Q: Which surface of the target, an RloB domain-containing protein, does this nanobody cover?

Target: MAKLNRAGRKHKRNEGTKEAQPGNYLIVTEGTETEVNYFKNIKRIIESSFNNNIIVEKIELDVQGTARSTKVLVNEAIKKRSLKAYSEVWVVFDKDDNQDFDEAISLAKREGLNVAWSNECFELWLLLHFQDLKSAIGRNDYYSKLTTHFKNKNINDGKYNKNINNIFDITSEYVAAAIKRSNALMEDHKKSNIISETKMNPGTKVQDLVSELIQYIK

Starting nanobody: EVQLAESGGGLVEPGGSLRLSCAASGRSLVFMSMGWGRQAPGKQRELVATIAVGGTTNYVDSVKGRFTISRDNAKNTVYLQMNSLKPEDTAVYYCNAKAIGPDYSPIDSWGQGTQVTVSS

Structure prediction before any mutation:
């Protein structure tokens, strides 16, 4: 039963020690209902065993034309951070059609926020639960590939969509594989000397947020 | 280590019912995905019913509508209600627990099994 978290010692959760207690988290995203539900699922599991609060905040951005500013999301997270004491603040966003992707990541890091970005989209993180992906693909290709995996594993009646309530539950068996594959992708970009996150396609840092959270449910 | 103890197996006539139980210890069900697998003679073990950490259930086609998996977190116990049993359901049934372990390595534990025989 005893496992140490980031304290580097063996862990014994909440048993009268000063180790491994989750703090309060703020997670700010503009993603789909499936993405929001993913983090809300994890929130519910953690809060069932700990006396902490994880806030998952979806921000609706007013998108004009074909482009939007991800920096607006980062600035909203900075504002919300000032309203309460949080141990960690995370912003979650996709490359998608955003022209300021690299700038938004840089801004968040300078302001002390953590960033869980995906290039091209959050569905990359989900797909990596079931397979590797080495080359960029289109958004509809993500949906098609996820649907095929869902059919093959008899998940969610063989259907993937943007509004799955229990998305963490139905993917959690494969989360270790997803973390490994995501990290391998990022290592491949590093070996290729790709510096711009815009050019890291496919690439994702969602594994960093997920790893941070699931340390408390193991 | 997670430890799993199955019970409730036995001999039953076609069309009958059985309820299997799996008592878990060493770890709370709240943090585990649970399942029931079965292994018929000469065949590989197959998962037939699962219940995820958040309560989502899933079934293979051959048991949908006949089997129901459930959990009682207060008793740290998972159940498989098996109705309308058929001879092809004859197998050793094993409880399965999956969890996220240290360094995110998967934990995948199985019980000792309980025999279910459906025969005239």
């Amino acid at each position: 039963m005893a496992k140490l978290n980031r304290a580097g010692r063996k862990h014994k959760r909440n048993e009268g020690t000063k180790e491994a207690q989750p703090g309060n988290y703020l997670i700010v995203t503009e993603g789909t209902e499936t993405e929001v539900n993913y983090f809300k699922n994890i929130k519910r599991i953690i809060e069932s065993s700990f006396n902490n609060n994880i806030i998952v905040e979806k921000i609706e951005l007013d998108v004009q034309g074909t482009a939007r500013s991800t920096k607006v999301l980062v600035n909203e997270a900075i504002k919300k951070r000032s309203l309460k004491a949080y141990s960690e603040v995370w912003v979650v966003f996709d490359k998608d059609d955003n022209q300021d992707f690299d700038e938004a990541i840089s801004l968040a890091k300078r302001e002390g926020l953590n960033v869980a970005w995906s290039n091209e989209c959050f569905e990359l993180w989900l797909l990596l639960h079931f397979q590797d992906l080495k080359s960029a693909i289109g958004r509809n290709d993500y949906y098609s590939k996820l649907t095929t995996h869902f059919k093959n594993k008899n998940i969610n009646d063989g259907k993937y969509n943007k509004n799955i309530n229990n998305i963490f539950d139905i993917t959690s068996e494969y989360v270790a594989a997803a973390i490994k594959r995501s990290n391998a992708l990022m290592e491949d970009h590093k070996k290729s000397n790709i510096i711009s996150e815009t050019k890291m396609n496919p690439g994702t840092k969602v594994q960093d947020l997920v790893s941070e959270l699931i340390q408390y449910i193991k | 280590e997670v430890q799993l103890a199955e019970s409730g197996g036995g001999l039953v006539e076609p069309g009958g019912s059985l309820r299997l139980s799996c008592a878990a210890s060493g770890r709370s069900l709240v943090f585990m995905s649970m399942g029931w697998g079965r292994q018929a003679p000469g065949k590989q073990r197959e998962l037939v019913a699962t219940i995820a950490v958040g309560g989502t259930t899933n079934y293979v086609d051959s048991v949908k509508g006949r089997f129901t998996i459930s959990r009682d977190n207060a008793k740290n116990t998972v159940y498989l209600q098996m109705n309308s049993l058929k001879p092809e359901d004859t197998a050793v049934y094993y409880c399965n627990a999956k969890a996220i372990g240290p360094d995110y390595s998967p934990i995948d534990s199985w019980g000792q099994g309980t025999q279910v025989t459906v025969s005239s």

A: It covers a largely hydrophobic patch of helices and the adjoining loops. Binder Phe31 and Val53 meet target Ile45, binder Ile100 and Tyr104 lie against target Ile214, and CDR2 hydrogen-bonds to target Asn166 and Asp169. Numbering is sequential along each chain. All structures and outcomes here are computed, not measured.

Q: What does p.Thr56Asn in CDR2 do?

A: Predicted affinity falls against the template, meaning the best design so far. Thr56 hydrogen-bonds to target Asn166 and Asp169 and touches Ile170. The candidate cannot be placed reliably, but an amide may fit poorly where threonine offers a hydroxyl and a methyl.

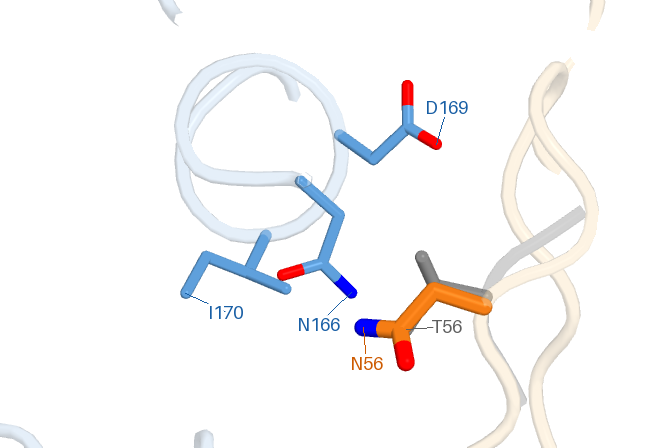
The p.Thr56Asn candidate is overlaid on the template's pose, with the old side chain gray, the new one orange, and target Asn166, Asp169 and Ile170 blue. Each close-up shows one of several predicted models, with close polar atoms joined by dashes; a bond that most other predictions lack is treated as absent in the text.

Q: And p.Tyr104Leu in CDR3?

A: It comes out behind in the prediction. Tyr104 rests on target Ile179, Ser211 and Ile214 and hydrogen-bonds to the Ser211 backbone. No dependable pose emerges with leucine, which may be too short to span that surface.

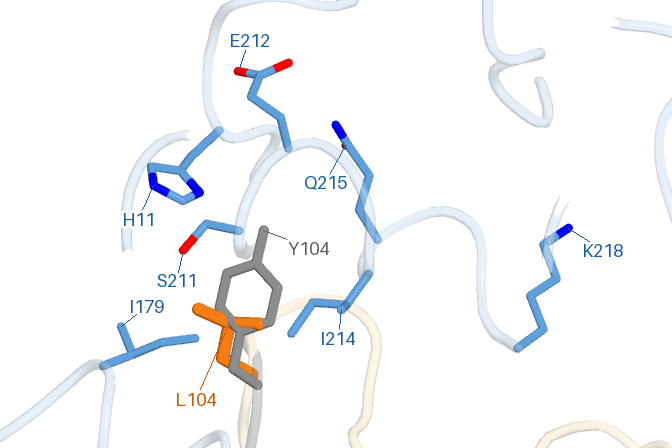
Mutation p.Tyr104Leu is shown with target Ile179, Ser211 and Ile214.

Q: How does p.Val53Ile in CDR2 fare?

A: Predicted affinity rises sharply, and this becomes the template. Both side chains touch target Ile45. The extra carbon may fill the hydrophobic space better, though the contacts do not explain so large a gain.

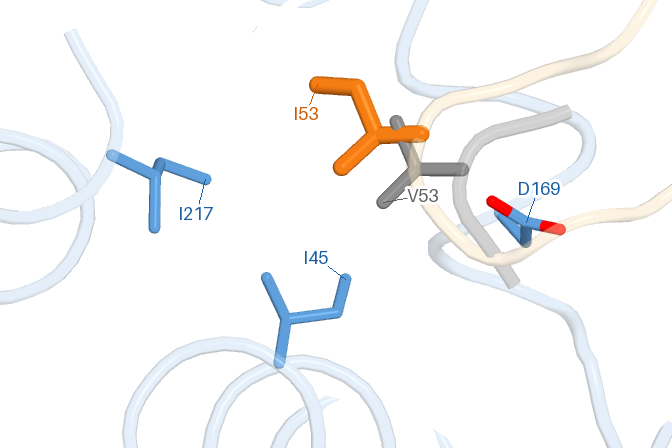
Mutation p.Val53Ile appears beside target Ile45, Asp169 and Ile217.

Q: What about its neighbour, with p.Ala52Tyr?

A: Computed binding goes up, and the mutation is kept. Alanine reaches only target Asp169, whereas tyrosine also covers Ile170, plausibly burying more nonpolar surface. Elsewhere, binder Arg27 gains a hydrogen bond to the backbone of target Ile217.

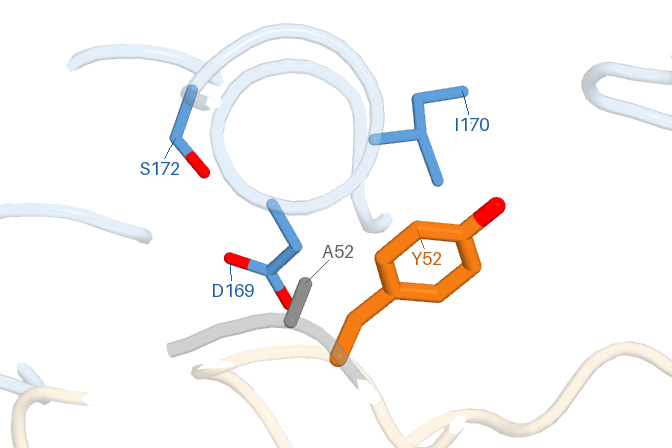
Target Asp169, Ile170 and Ser172 are drawn around p.Ala52Tyr.

Q: And p.Tyr52Gly at the same position?

A: Computed binding goes down steeply. Glycine loses target Ile170 and only grazes Asp169, suggesting that the ring's packing matters. Binder Arg27 and Asn58 also lose hydrogen bonds to the target backbone.

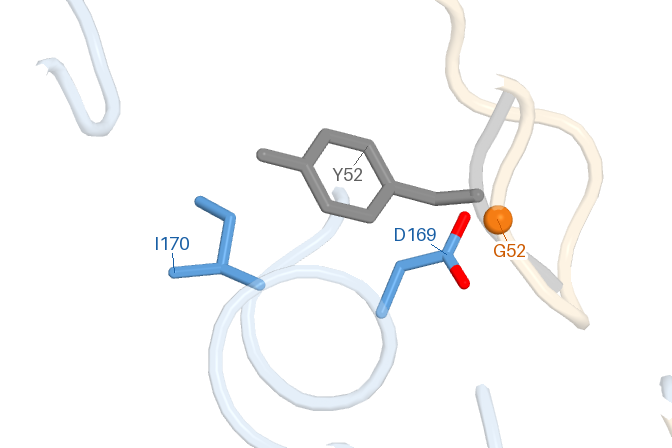
Mutation p.Tyr52Gly is shown with target Asp169 and Ile170.

Q: What comes of p.Val30Phe + p.Tyr52Trp, in CDR1 and CDR2?

A: Predicted affinity is about level, so the template stays. Phe30 settles against target Ser48 and Ser49, which valine only brushes, and Trp52 retains target Asp169 and Ile170. Binder Ile53 trades target Ile45 for Ile217. Another aromatic seems acceptable at 52, although the mutations could offset each other.

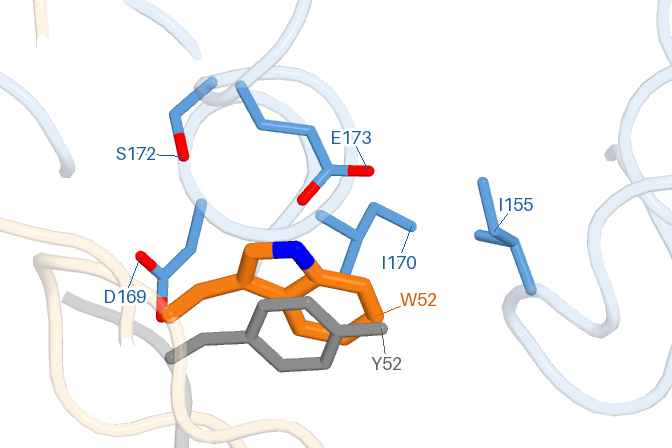
Mutation p.Tyr52Trp appears with target Asp169, Ile170 and Glu173.

Q: How about p.Ile100Phe + p.Pro106Ser in CDR3?

A: The pair comes out ahead in the prediction, and both carry forward. Ile100 touches target Val175 and Ile214, while Phe100 reaches Phe168, Ser172, Val175 and Ile217. Binder position 106 hardly meets the target either way, and binder Arg27 and Tyr104 lose hydrogen bonds to its backbone. The ring's broader packing is a plausible cause, but this candidate cannot separate the mutations.

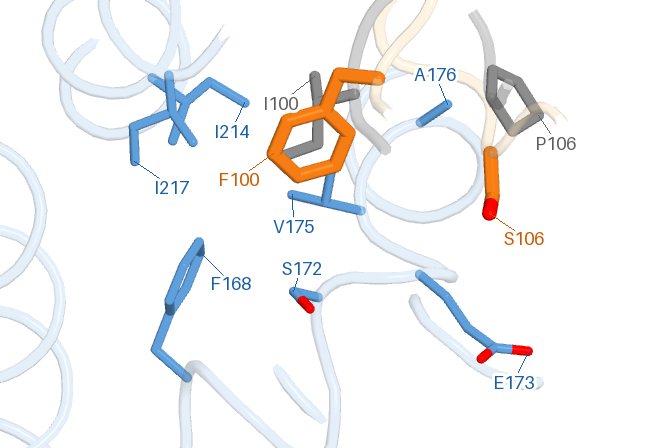
Mutations p.Ile100Phe + p.Pro106Ser are shown with target Phe168, Ser172, Val175 and Ile217.

Q: What happens with p.Met32Leu + p.Phe100Leu?

A: Predicted affinity falls. Leu100 touches target Val175 and Ile214, as isoleucine does, giving up Phe168, Ser172 and Ile217. Binder position 32, in CDR1, has no lasting contact before or after, though it could contribute indirectly.

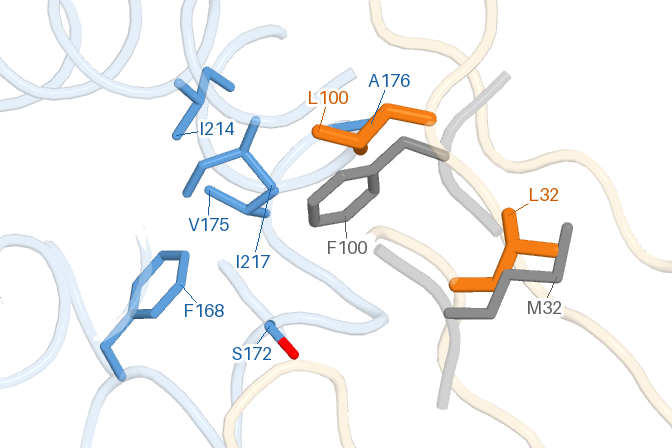
Target Phe168, Val175 and Ile214 accompany p.Met32Leu + p.Phe100Leu.

Q: Does p.Tyr104Phe change anything?

A: Computed binding holds roughly steady, and the template keeps tyrosine. Tyr104 now lies on target Ile179 and Gln215, while phenylalanine lies on Ile179, Ser211 and Ile214. The hydroxyl therefore looks dispensable.

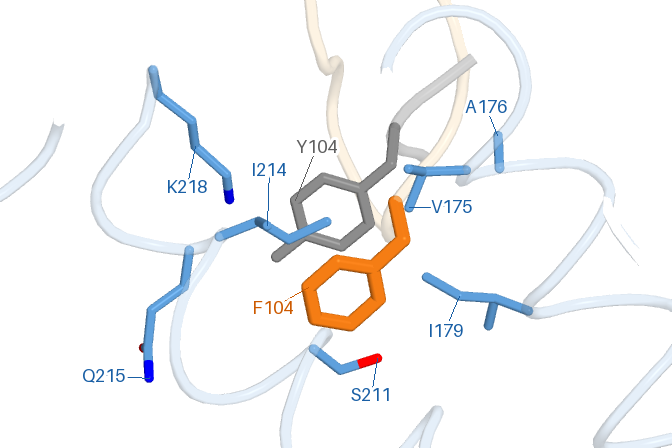
Mutation p.Tyr104Phe appears with target Ile179, Ser211, Ile214 and Gln215.

Q: And p.Arg27Tyr in CDR1?

A: This candidate comes out behind in the prediction. Arg27 skims target Lys218, whereas tyrosine finds no stable partner. The pose shifts and binder Phe31 loses target Ile45, Ser49 and Lys218, which may be the real cost.

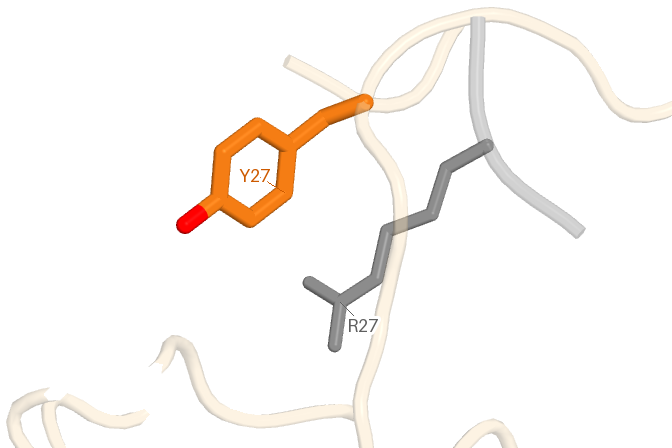
Mutation p.Arg27Tyr is shown with the template overlaid on the new pose and no target residue near enough to draw.

Q: What about p.Met32Leu + p.Ser105Thr, in CDR1 and CDR3?

A: Computed binding goes down. Position 32 still has no steady partner, and either residue at 105 just brushes target Ala176, so the contacts offer no explanation. Both candidates carrying Leu32 lose ground, but neither isolates it.

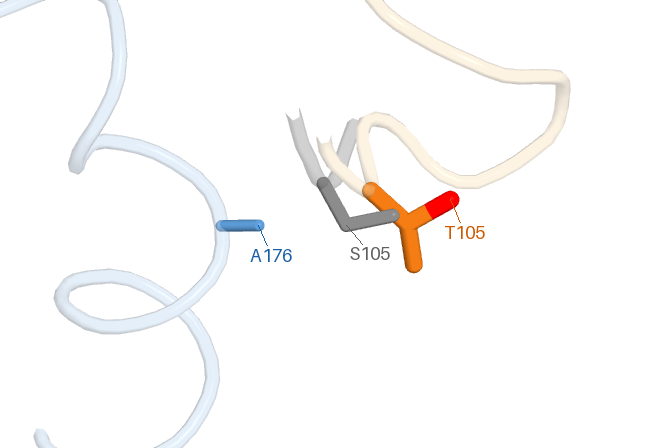
Mutation p.Ser105Thr is drawn beside target Ala176.

Q: Back in CDR2, how does p.Tyr52Arg do?

A: Predicted affinity falls. Arginine keeps target Asp169 and Ile170 and adds a salt bridge to Glu173. However, binder Thr56 loses packing against target Asn166 and Asp169, and binder Asn58 loses its hydrogen bond to the backbone of target Asn154. The charge pair apparently cannot make up for a less well seated loop.

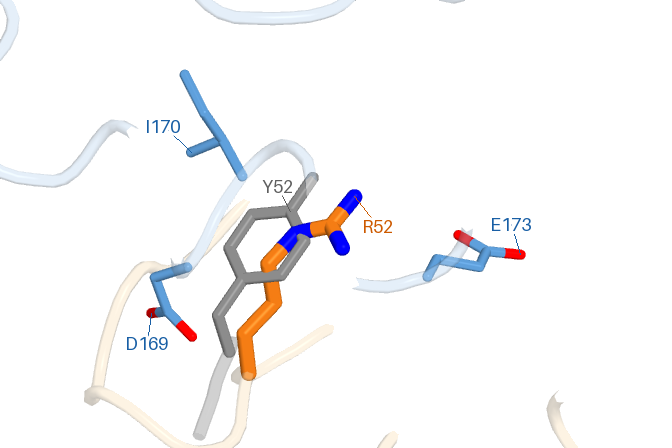
Target Asp169, Ile170 and Glu173 are shown with p.Tyr52Arg.

Q: And p.Tyr52Ser?

A: It comes out far behind in the prediction. Serine hydrogen-bonds to target Asp169 but gives up the ring's packing there and on Ile170, and the backbone of binder Gly55 loses its bond to that aspartate. As with glycine, missing bulk is the likely problem.

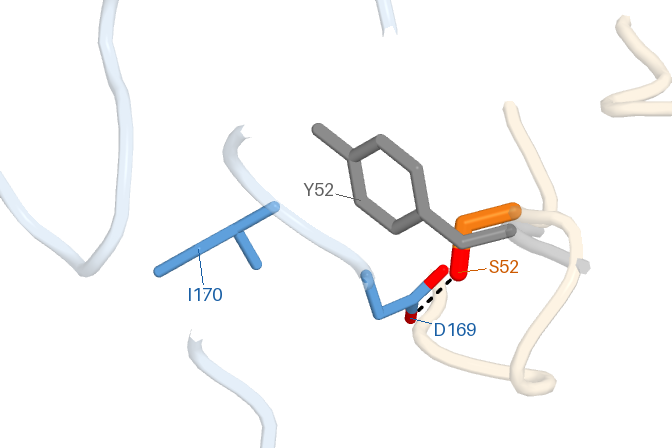
Mutation p.Tyr52Ser appears beside target Asp169 and Ile170.

Q: What does p.Arg27Asp + p.Tyr104Phe give?

A: The prediction is essentially a tie, and neither mutation is kept. Asp27 loses arginine's faint contact with target Lys218, while Phe104 leaves target Ile179 and lies along Ser211, Ile214, Gln215 and Lys218. A positive charge at 27 seems unnecessary, at least in this pairing.

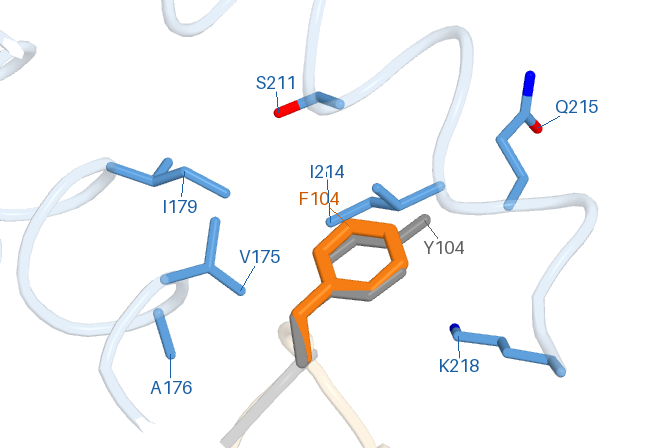
Mutation p.Tyr104Phe is shown with target Ser211, Ile214, Gln215 and Lys218.

Q: How does p.Phe100Val fare?

A: Computed binding goes down. Valine touches only target Ala176, in place of Phe168, Ser172, Val175 and Ile217. As a lone mutation, it supports the idea that this hydrophobic site suits a large ring.

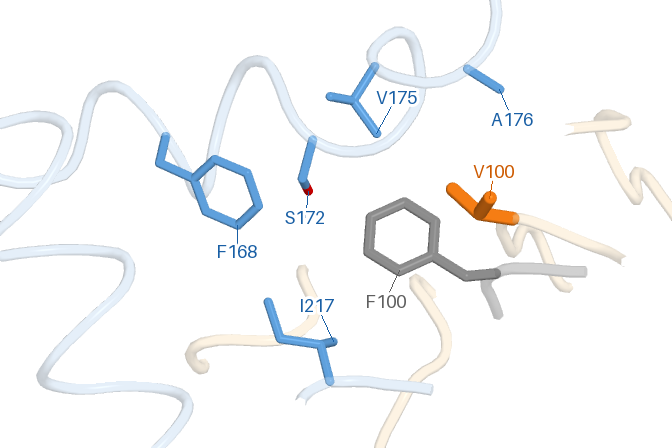
Target Phe168, Val175, Ala176 and Ile217 are drawn around p.Phe100Val.

Q: And p.Asn58Thr + p.Pro102Leu, in CDR2 and CDR3?

A: Predicted affinity falls. Thr58 lacks asparagine's hydrogen bond to the backbone of target Asn154, and neither residue at 102 holds a contact. The lost bond or the loss of proline's stiffness could be responsible.

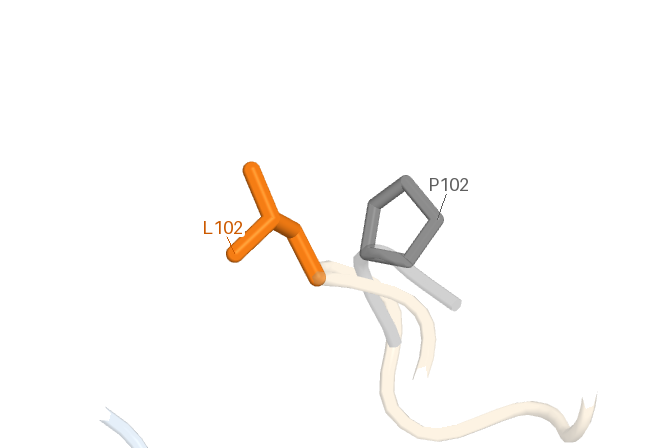
Mutation p.Pro102Leu is shown with no target residue close enough to draw.

Q: What about p.Gly54Asn + p.Ser106Pro, in the same loops?

A: Computed binding goes down sharply, and no trustworthy pose emerges. In the template, the Gly54 backbone hydrogen-bonds to target Asp169, while Ser106 only grazes target Glu173. Earlier designs dock with Pro106, so crowding at 54 is the likelier cause, though it is not isolated.

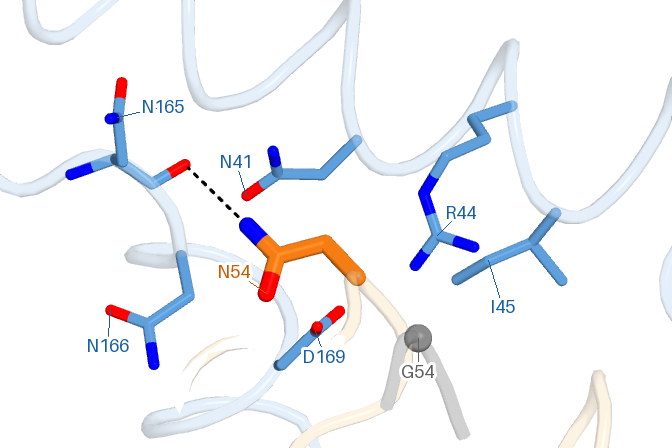
Mutation p.Gly54Asn appears with target Ile45, Asn166 and Asp169.

Q: Which design is best overall?

A: The template carrying p.Ala52Tyr + p.Val53Ile + p.Ile100Phe + p.Pro106Ser. It comes out far ahead of the start in the prediction, with a confidently modelled interface.

Final nanobody: EVQLAESGGGLVEPGGSLRLSCAASGRSLVFMSMGWGRQAPGKQRELVATIYIGGTTNYVDSVKGRFTISRDNAKNTVYLQMNSLKPEDTAVYYCNAKAFGPDYSSIDSWGQGTQVTVSS

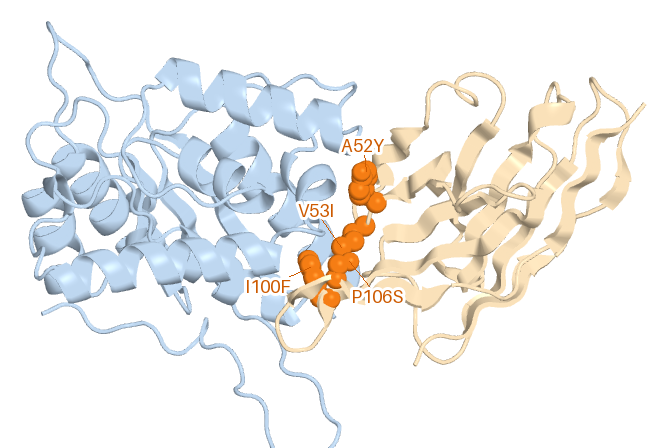
The whole complex shows the target in pale blue and the binder in pale orange, with side chains that differ from the start as orange spheres.

Q: So what does this target want from a binder?

A: The predictions favor broad hydrophobic packing around a hydrogen-bonded CDR2. That means isoleucine at 53 against target Ile45 and Ile217, an aromatic at 52 over target Asp169 and Ile170, and phenylalanine at 100 against target Phe168, Val175 and Ile217. Either tyrosine or phenylalanine serves at 104, near target Ile179, while binder Phe31 covers target Ile45 and Ser49.

They also favor keeping binder Gly54, Gly55 and Thr56 bonded to target Asp169, and binder Asn58 to target Asn154. Binder Lys64 adds a salt bridge to target Asp157, though no candidate probes it. The predictions disfavor small residues or arginine at 52, smaller aliphatic side chains at 100 or 104, asparagine at 56, tyrosine at 27 and probably added bulk at 54. At 52, a new hydrogen bond or salt bridge does not replace the ring in computed binding.